# Side-chain variants of a minibinder against the FaeA-like protein of Budvicia aquatica

This site on the FaeA-like protein of *Budvicia aquatica* mixes aromatic, polar and positively charged side chains across helices and loops. A binder has to cover the nonpolar surface while replacing the hydrogen bonds that buried polar groups would otherwise make with water.

Target sequence: MTMKPHDININAKSRQVRKNLLAALGRLCTIKYSAVNGEVDIQGDLSDDILRQIAPTTNDVAVALIDLNVYQTRYQLLQLAEEGVVLKTGVSKGRPIHWWLIGADKNT

Starting minibinder, 80 residues: MSLEEKLEKALKRLKKLLKKVKKKVKKGELLSEKEKEEIFNAAVAAQFRQYDVSGEDEGDELSKEAFKVGNEAFKILDAQ

Computed backbone of the complex, before any changes:
Amino acid sequence: MTMKPHDININAKSRQVRKNLLAALGRLCTIKYSAVNGEVDIQGDLSDDILRQIAPTTNDVAVALIDLNVYQTRYQLLQLAEEGVVLKTGVSKGRPIHWWLIGADKNT
Amino acid sequence: MSLEEKLEKALKRLKKLLKKVKKKVKKGELLSEKEKEEIFNAAVAAQFRQYDVSGEDEGDELSKEAFKVGNEAFKILDAQ
Repeated sequence: MTMKPHDININAKSRQVRKNLLAALGRLCTIKYSAVNGEVDIQGDLSDDILRQIAPTTNDVAVALIDLNVYQTRYQLLQLAEEGVVLKTGVSKGRPIHWWLIGADKNT
Repeated sequence: MSLEEKLEKALKRLKKLLKKVKKKVKKGELLSEKEKEEIFNAAVAAQFRQYDVSGEDEGDELSKEAFKVGNEAFKILDAQ
């Protein structure tokens, strides 16, 4: 009955990994939204400029997760973005990607 | 060795492993734990080097390839 930490992180809990990621992102977005209330116009769609000011980076999310490195975190966030669950900033050379849980600005 | 040469080396290793892994998956075969660990470590190594070259964004063509191929590996592992 020996468990290998890599085997657990790599494969076994993909659904739980996604749930944990969404929870962490939601908490970070809620904190950020509350902190900028009234100082940044975040009506409707969030622009790249606004997201780069307020939204958590890939590293911010990875630090909150413990179980994933930044590369796995980026991969999972990309899948969520393709599914329409999160927004991400566009390509910008040398800049981190910022992520926003869709609806976080409306569910305060 | 330059940052780009380190990235090329890591990417070549990842591509070699991914080619073998894709053949097994297309046959409906499961990967062994050793095979999963090897492809995982290769994907991480390639994307570690990709970060060194271009940061988190996709960057030039070599970085774009490492980003794409590393994510293909993670997708296969996620499906296992």

Each candidate carries mutations in the binder and is compared with its parent, the current lead, which at first is the starting design. All structures and outcomes come from computation, and none has been measured experimentally.

## 1. Glu58Pro

Binder Glu58 lies in the loop between helices 2 and 3, where it grazes target Val91. With proline here, the candidate ranks far lower and is dropped. No reliable complex emerges, possibly because proline restricts the loop unfavorably in this sequence background.

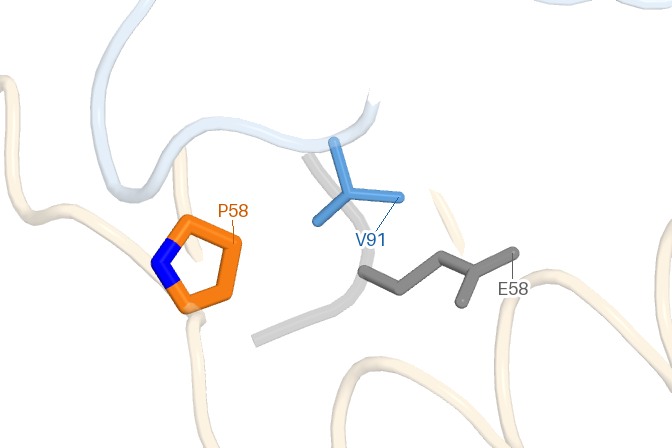
Glu58Pro overlaid on the parent's pose near target Val91, with the old side chain gray, the new one orange and target residues blue. The close-ups each come from a single predicted structure, whose polar contacts are dashed; only those that persist from model to model count as bonds in the text.

## 2. Val69Ala

Val69, in binder helix 3, has no persistent contact with the target. The alanine variant comes out far ahead in the prediction and becomes the current lead. Alanine makes no lasting contact either, so the contacts do not explain the gain. Its smaller size or greater helix propensity may suit the binder's own fold.

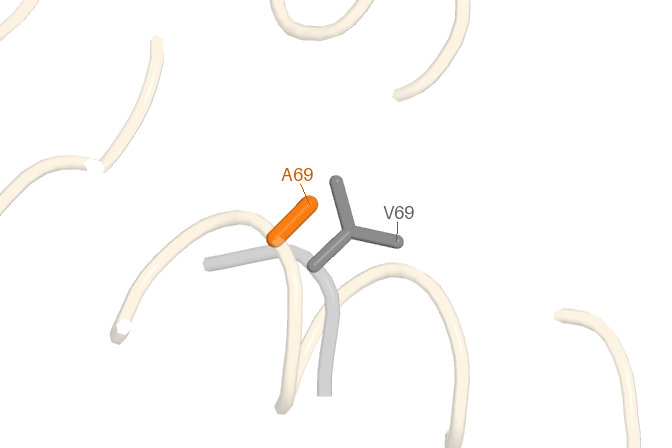
Val69Ala, with no target residue near enough to draw.

## 3. Glu58Pro

The loop proline is now tested alongside Ala69, in a lead whose Glu58 has no regular partner on the target. It underperforms badly in silico and is not kept. The binder cannot be placed with confidence, which suggests that Ala69 alone does not make the proline tolerable.

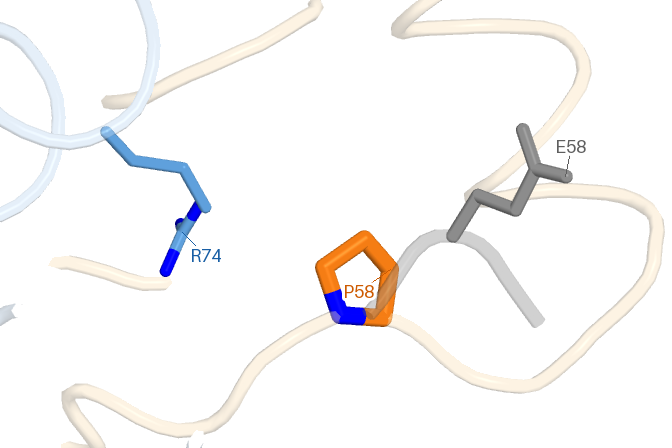
Glu58Pro beside target Arg74.

## 4. Tyr51Ile

Tyr51, in binder helix 2, rests against target Tyr71 and Arg74. Isoleucine is expected to hurt, so tyrosine stays. The new side chain meets target Tyr71 but not Arg74. In the binder loop, Glu56 trades packing on target Thr58 for Arg74, and Asp57 picks up target Ile97. A short, branched side chain probably cannot span the surface that the ring covers.

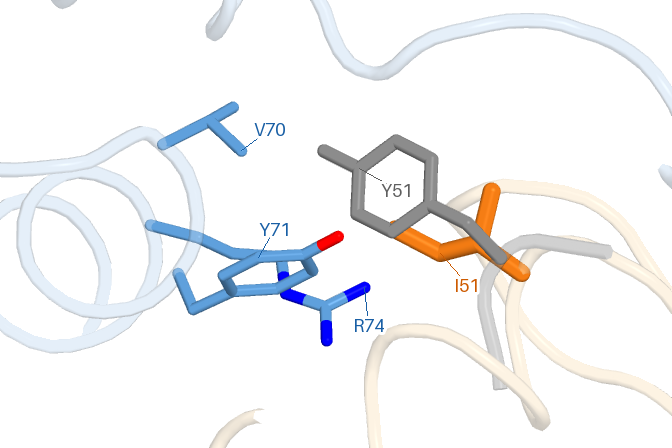
Tyr51Ile with target Val70, Tyr71 and Arg74.

## 5. Phe48Ile

Phe48, also in binder helix 2, only brushes target Met1 and Tyr71. The isoleucine candidate ranks higher and takes over as the current lead. Ile48 packs against target Tyr71, and the binder shifts its position. The more compact side chain may let the helix settle better against that ring.

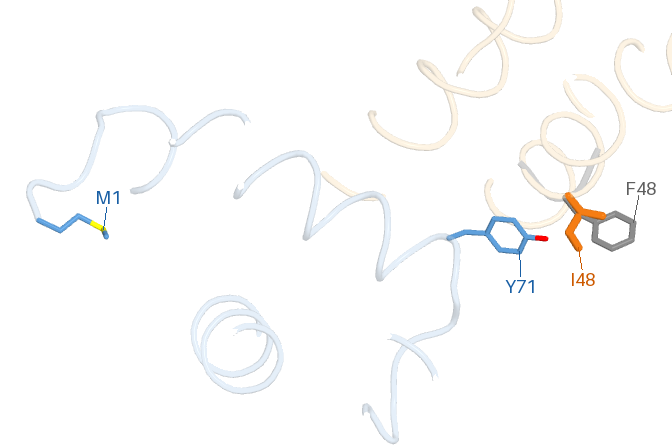
Phe48Ile with target Met1 and Tyr71.

## 6. Asn71Trp

Binder Asn71, in helix 3, lies against target Tyr75. Tryptophan puts the candidate far behind in the prediction, and the lead is unchanged. No dependable binding geometry is found, perhaps because the indole ring is too large for this space.

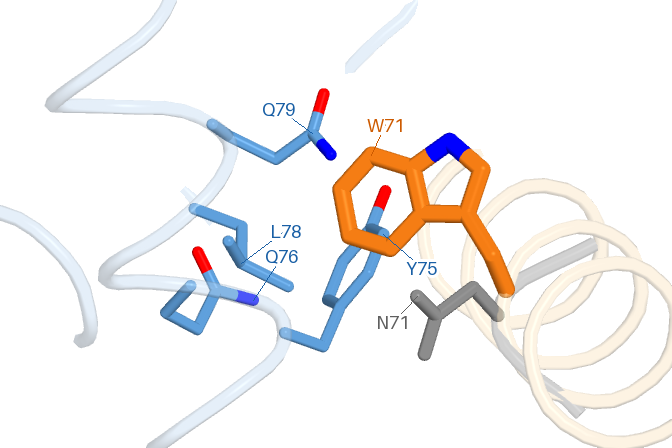
Asn71Trp on the parent's pose, with target Tyr75, Gln76, Leu78 and Gln79.

## 7. Asp78Glu

Near the end of binder helix 3, Asp78 hydrogen-bonds to target Gln76, touches target Ser14 and makes backbone-mediated hydrogen bonds with target Asn11 and Ser14. Glutamate ranks about level and is not adopted. Glu78 hydrogen-bonds to target Tyr75 and Gln76, while binder Phe40 gains contact with target Ile8 and Ile10, and binder Leu77 with target Ile10. The longer acid appears to exchange one set of interactions for a comparable one.

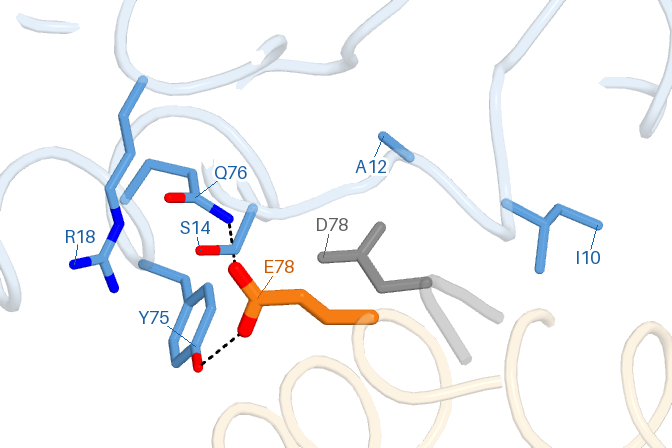
Asp78Glu among target Ile10, Ala12, Ser14, Arg18, Tyr75 and Gln76.

## 8. Glu56Asp + Phe74Met

Glu56, in the binder loop, hydrogen-bonds to target Thr58, forms backbone-mediated bonds with target Arg74 and Ile97, and lies against target Pro96. Binder Phe74, in helix 3, covers target Tyr71, Gln72 and Tyr75. The double mutant is expected to be a much weaker binder and is set aside. Its placement is unresolved. A shorter acid may fall short of its partners and methionine may replace the ring poorly, but the effects cannot be separated.

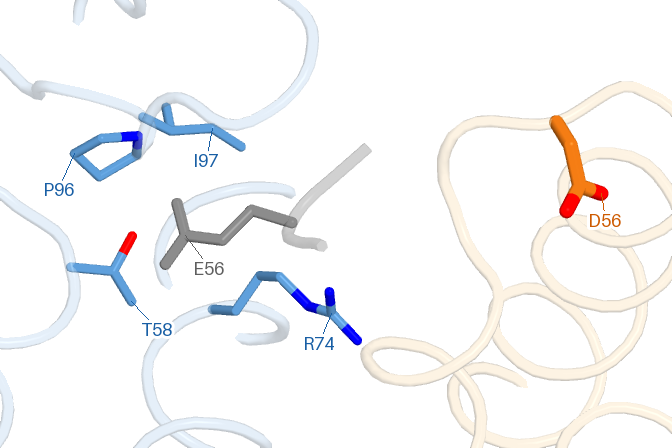
Glu56Asp on the parent's pose, with target Thr58, Arg74, Pro96 and Ile97.

## 9. Tyr51Trp + Glu56Phe

In the current lead, Tyr51 contacts target Tyr71, and Glu56 engages target Thr58, Arg74, Pro96 and Ile97. Placing large aromatics at both positions ranks far lower, and neither is retained. The prediction offers no trustworthy complex. Loss of the carboxylate, crowding by either ring, or both could be responsible.

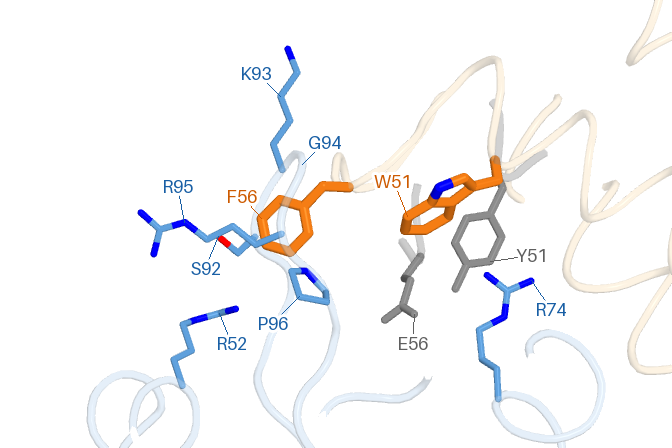
Tyr51Trp + Glu56Phe on the parent's pose, with target Arg52, Arg74 and Ser92 through Pro96.

## 10. Phe40Ser + Glu58Pro

Phe40, in binder helix 2, leans on target Gln72, while binder Glu58 holds no stable contact. This pair outperforms the current lead in silico, and both mutations are carried forward. Ser40 only skims target Gln72, and Pro58 scarcely reaches target Arg74. Elsewhere, binder Asp57 gains hydrogen bonds to the backbone of target Ser92 and Gly94, and binder Leu77 gains a backbone-mediated bond with target Asn11.

Proline may hold neighboring Asp57 in a useful position. However, it ranks far lower in the earlier backgrounds, which lack Ile48 and Ser40, so its effect seems to depend on context. Neither mutation can be credited alone.

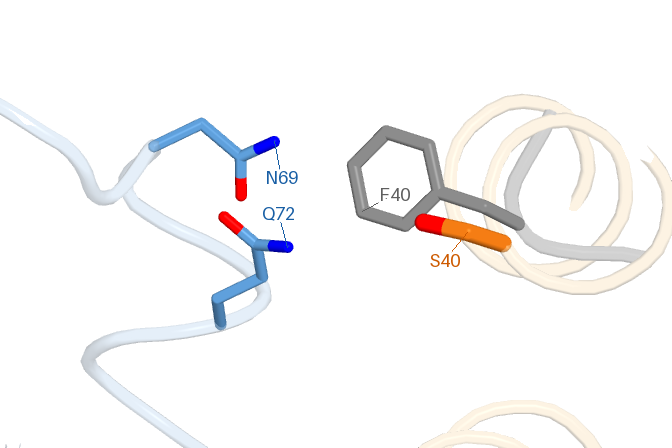
Phe40Ser with target Asn69 and Gln72.

## 11. Asp57His + Asp78His

Binder Asp57 now bonds to target Ser92 and Gly94. Binder Asp78 hydrogen-bonds with target Asn11, Ser14, Tyr75 and Gln76 and forms a salt bridge with target Arg18. The histidine pair is expected to hurt greatly and is discarded. No convincing bound arrangement remains, plausibly because acids are removed from both polar patches, although either change might dominate.

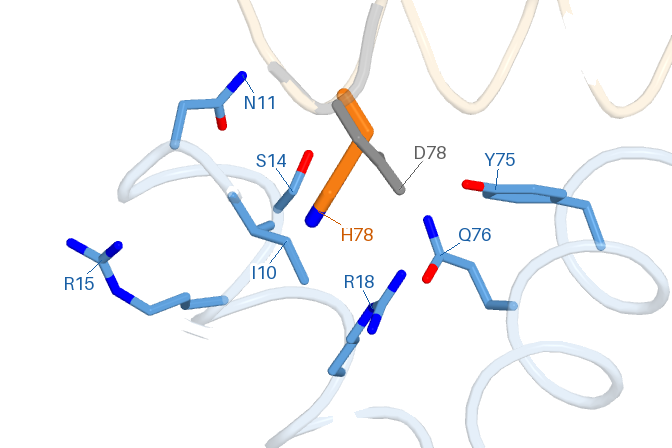
Asp78His on the parent's pose, with target residues including Asn11, Ser14, Arg18, Tyr75 and Gln76.

## 12. Gln50Trp + Ser54Leu

In binder helix 2, Gln50 hydrogen-bonds to target Arg74, and Ser54 lightly touches target Gly94. The candidate falls far behind in the prediction, so the lead stands. With no reliable model of the complex, the cause is uncertain. Added bulk at either position or the loss of the amide could account for it.

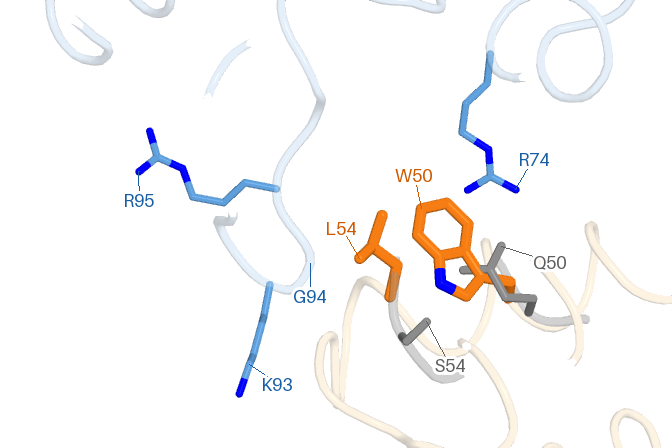
Gln50Trp + Ser54Leu on the parent's pose, with target Arg74, Lys93, Gly94 and Arg95.

## 13. Asp78Asn

This mutation keeps the approximate shape of binder Asp78 but removes its charge, within a hydrogen-bond network that adjoins its salt bridge to target Arg18. The candidate ranks far lower, and aspartate is retained. Asn78 makes only glancing contact with target Ser14, Tyr75 and Gln76, and binder Leu77 loses its bond to target Asn11. Since glutamate is tolerated in an earlier lead, the negative charge is probably what matters most.

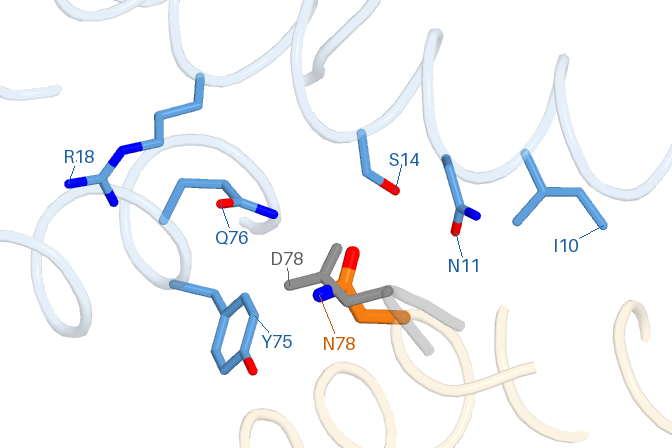
Asp78Asn among target Ile10, Asn11, Ser14, Arg18, Tyr75 and Gln76.

## 14. Tyr51Glu

Binder Tyr51 spans target Tyr71 and Arg74 in the current lead. The glutamate variant is expected to be a weaker binder and is not taken forward. Glu51 hydrogen-bonds to target Tyr71, and binder Asp57 gains contact with target Val91. However, binder Gln50 and Glu56 lose their bonds to target Arg74, and Glu56 leaves target Pro96. As with isoleucine, the missing ring is a likely cause, since it may help position the arginine.

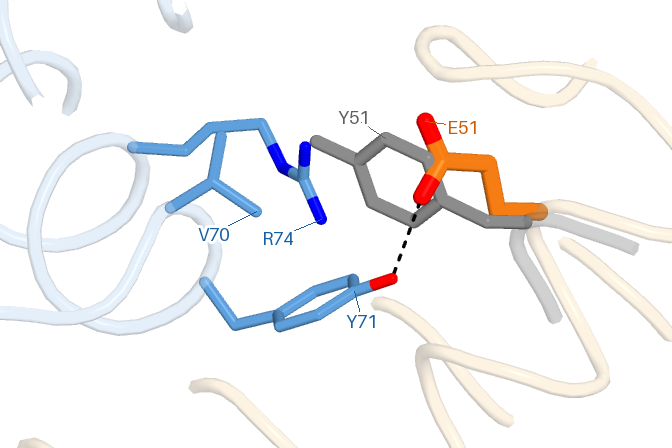
Tyr51Glu with target Val70, Tyr71 and Arg74.

## 15. Gln47Phe + Asp57Leu

Gln47, in binder helix 2, sits against target Tyr71 and hydrogen-bonds to target Arg74, while binder Asp57 holds target Ser92 and Gly94. The hydrophobic replacements underperform by a wide margin in silico and are dropped. The binding mode is left undefined. Neither new side chain can hydrogen-bond, which may explain the result, though their shares are unknown.

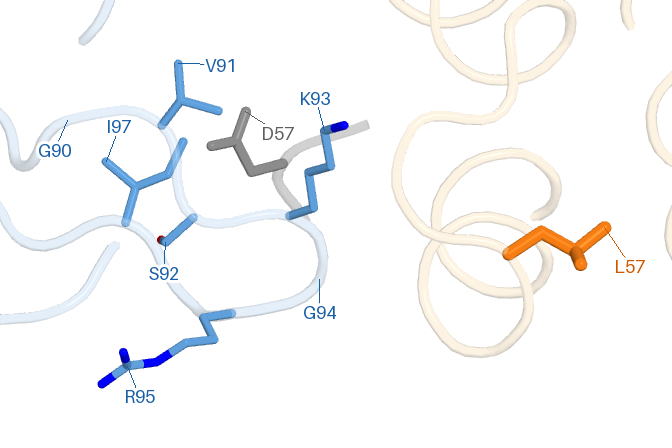
Asp57Leu on the parent's pose, with target Gly90 through Arg95 and Ile97.

## 16. Ser40Arg + Gln50Ile

Binder Ser40 is in marginal contact with target Gln72, and binder Gln50 bonds to target Arg74. Mutating both ranks far lower, leaving the current lead in place. No credible complex is obtained. Isoleucine cannot make the amide's hydrogen bond, and arginine adds bulk and positive charge, so either may contribute.

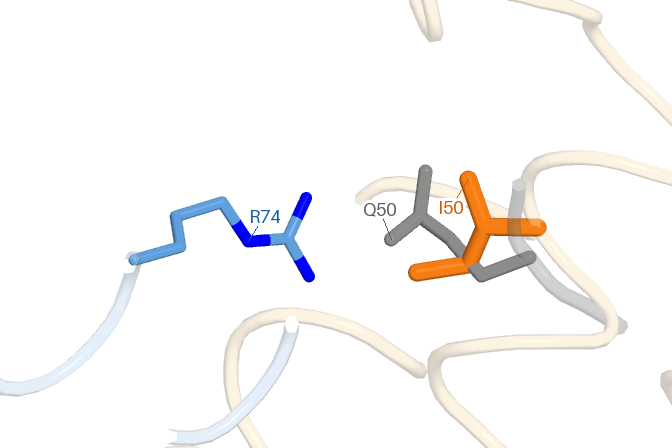
Gln50Ile on the parent's pose, with target Arg74.

## The final design and what the target favors

Candidate 10 is the best overall. It carries Phe40Ser + Phe48Ile + Glu58Pro + Val69Ala, ranks far higher than the start and has a confidently predicted interface.

Final sequence: MSLEEKLEKALKRLKKLLKKVKKKVKKGELLSEKEKEEISNAAVAAQIRQYDVSGEDPGDELSKEAFKAGNEAFKILDAQ

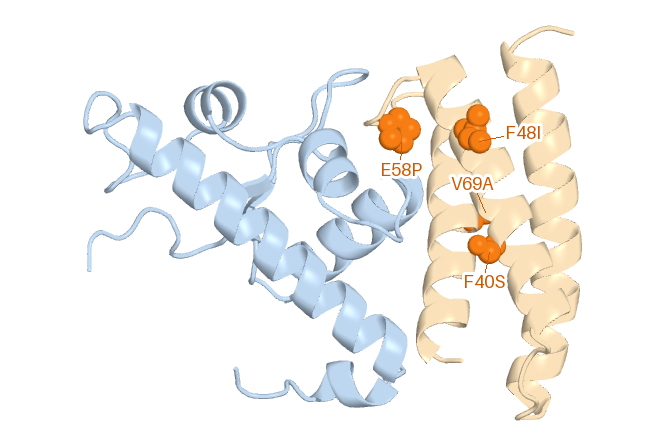
The final complex, with the target pale blue, the binder pale orange and side chains that differ from the start as orange spheres.

The predictions favor a binder that covers target Tyr71 and Tyr75 with closely fitted side chains. Binder Val44, Gln47, Ile48, Tyr51 and Phe74 surround the first ring, and binder Asn71, Phe74 and Lys75 meet the second. Isoleucine is preferred to phenylalanine at binder position 48, and tyrosine to isoleucine or glutamate at 51. Target Arg74 is met by hydrogen bonds from binder Gln47 and Gln50 and by the rings of binder Tyr51 and Phe67.

Acidic binder residues serve the polar patches: Glu56 at target Thr58 and Ile97, Asp57 at target Ser92 and Gly94, and Asp78 at target Arg18 and its neighbors. The case for charge is clearest at position 78, because 56 and 57 are changed only in pairs. Away from the main contacts, alanine is favored over valine at binder position 69, while Pro58 is accepted only in the background containing Ser40 and Ile48.

The predictions disfavor neutralizing binder Asp78, removing the ring of binder Tyr51 and placing tryptophan at binder position 71. They also disfavor the paired mutations that put hydrophobic side chains at the binder's hydrogen-bonding positions 47, 50, 56 or 57.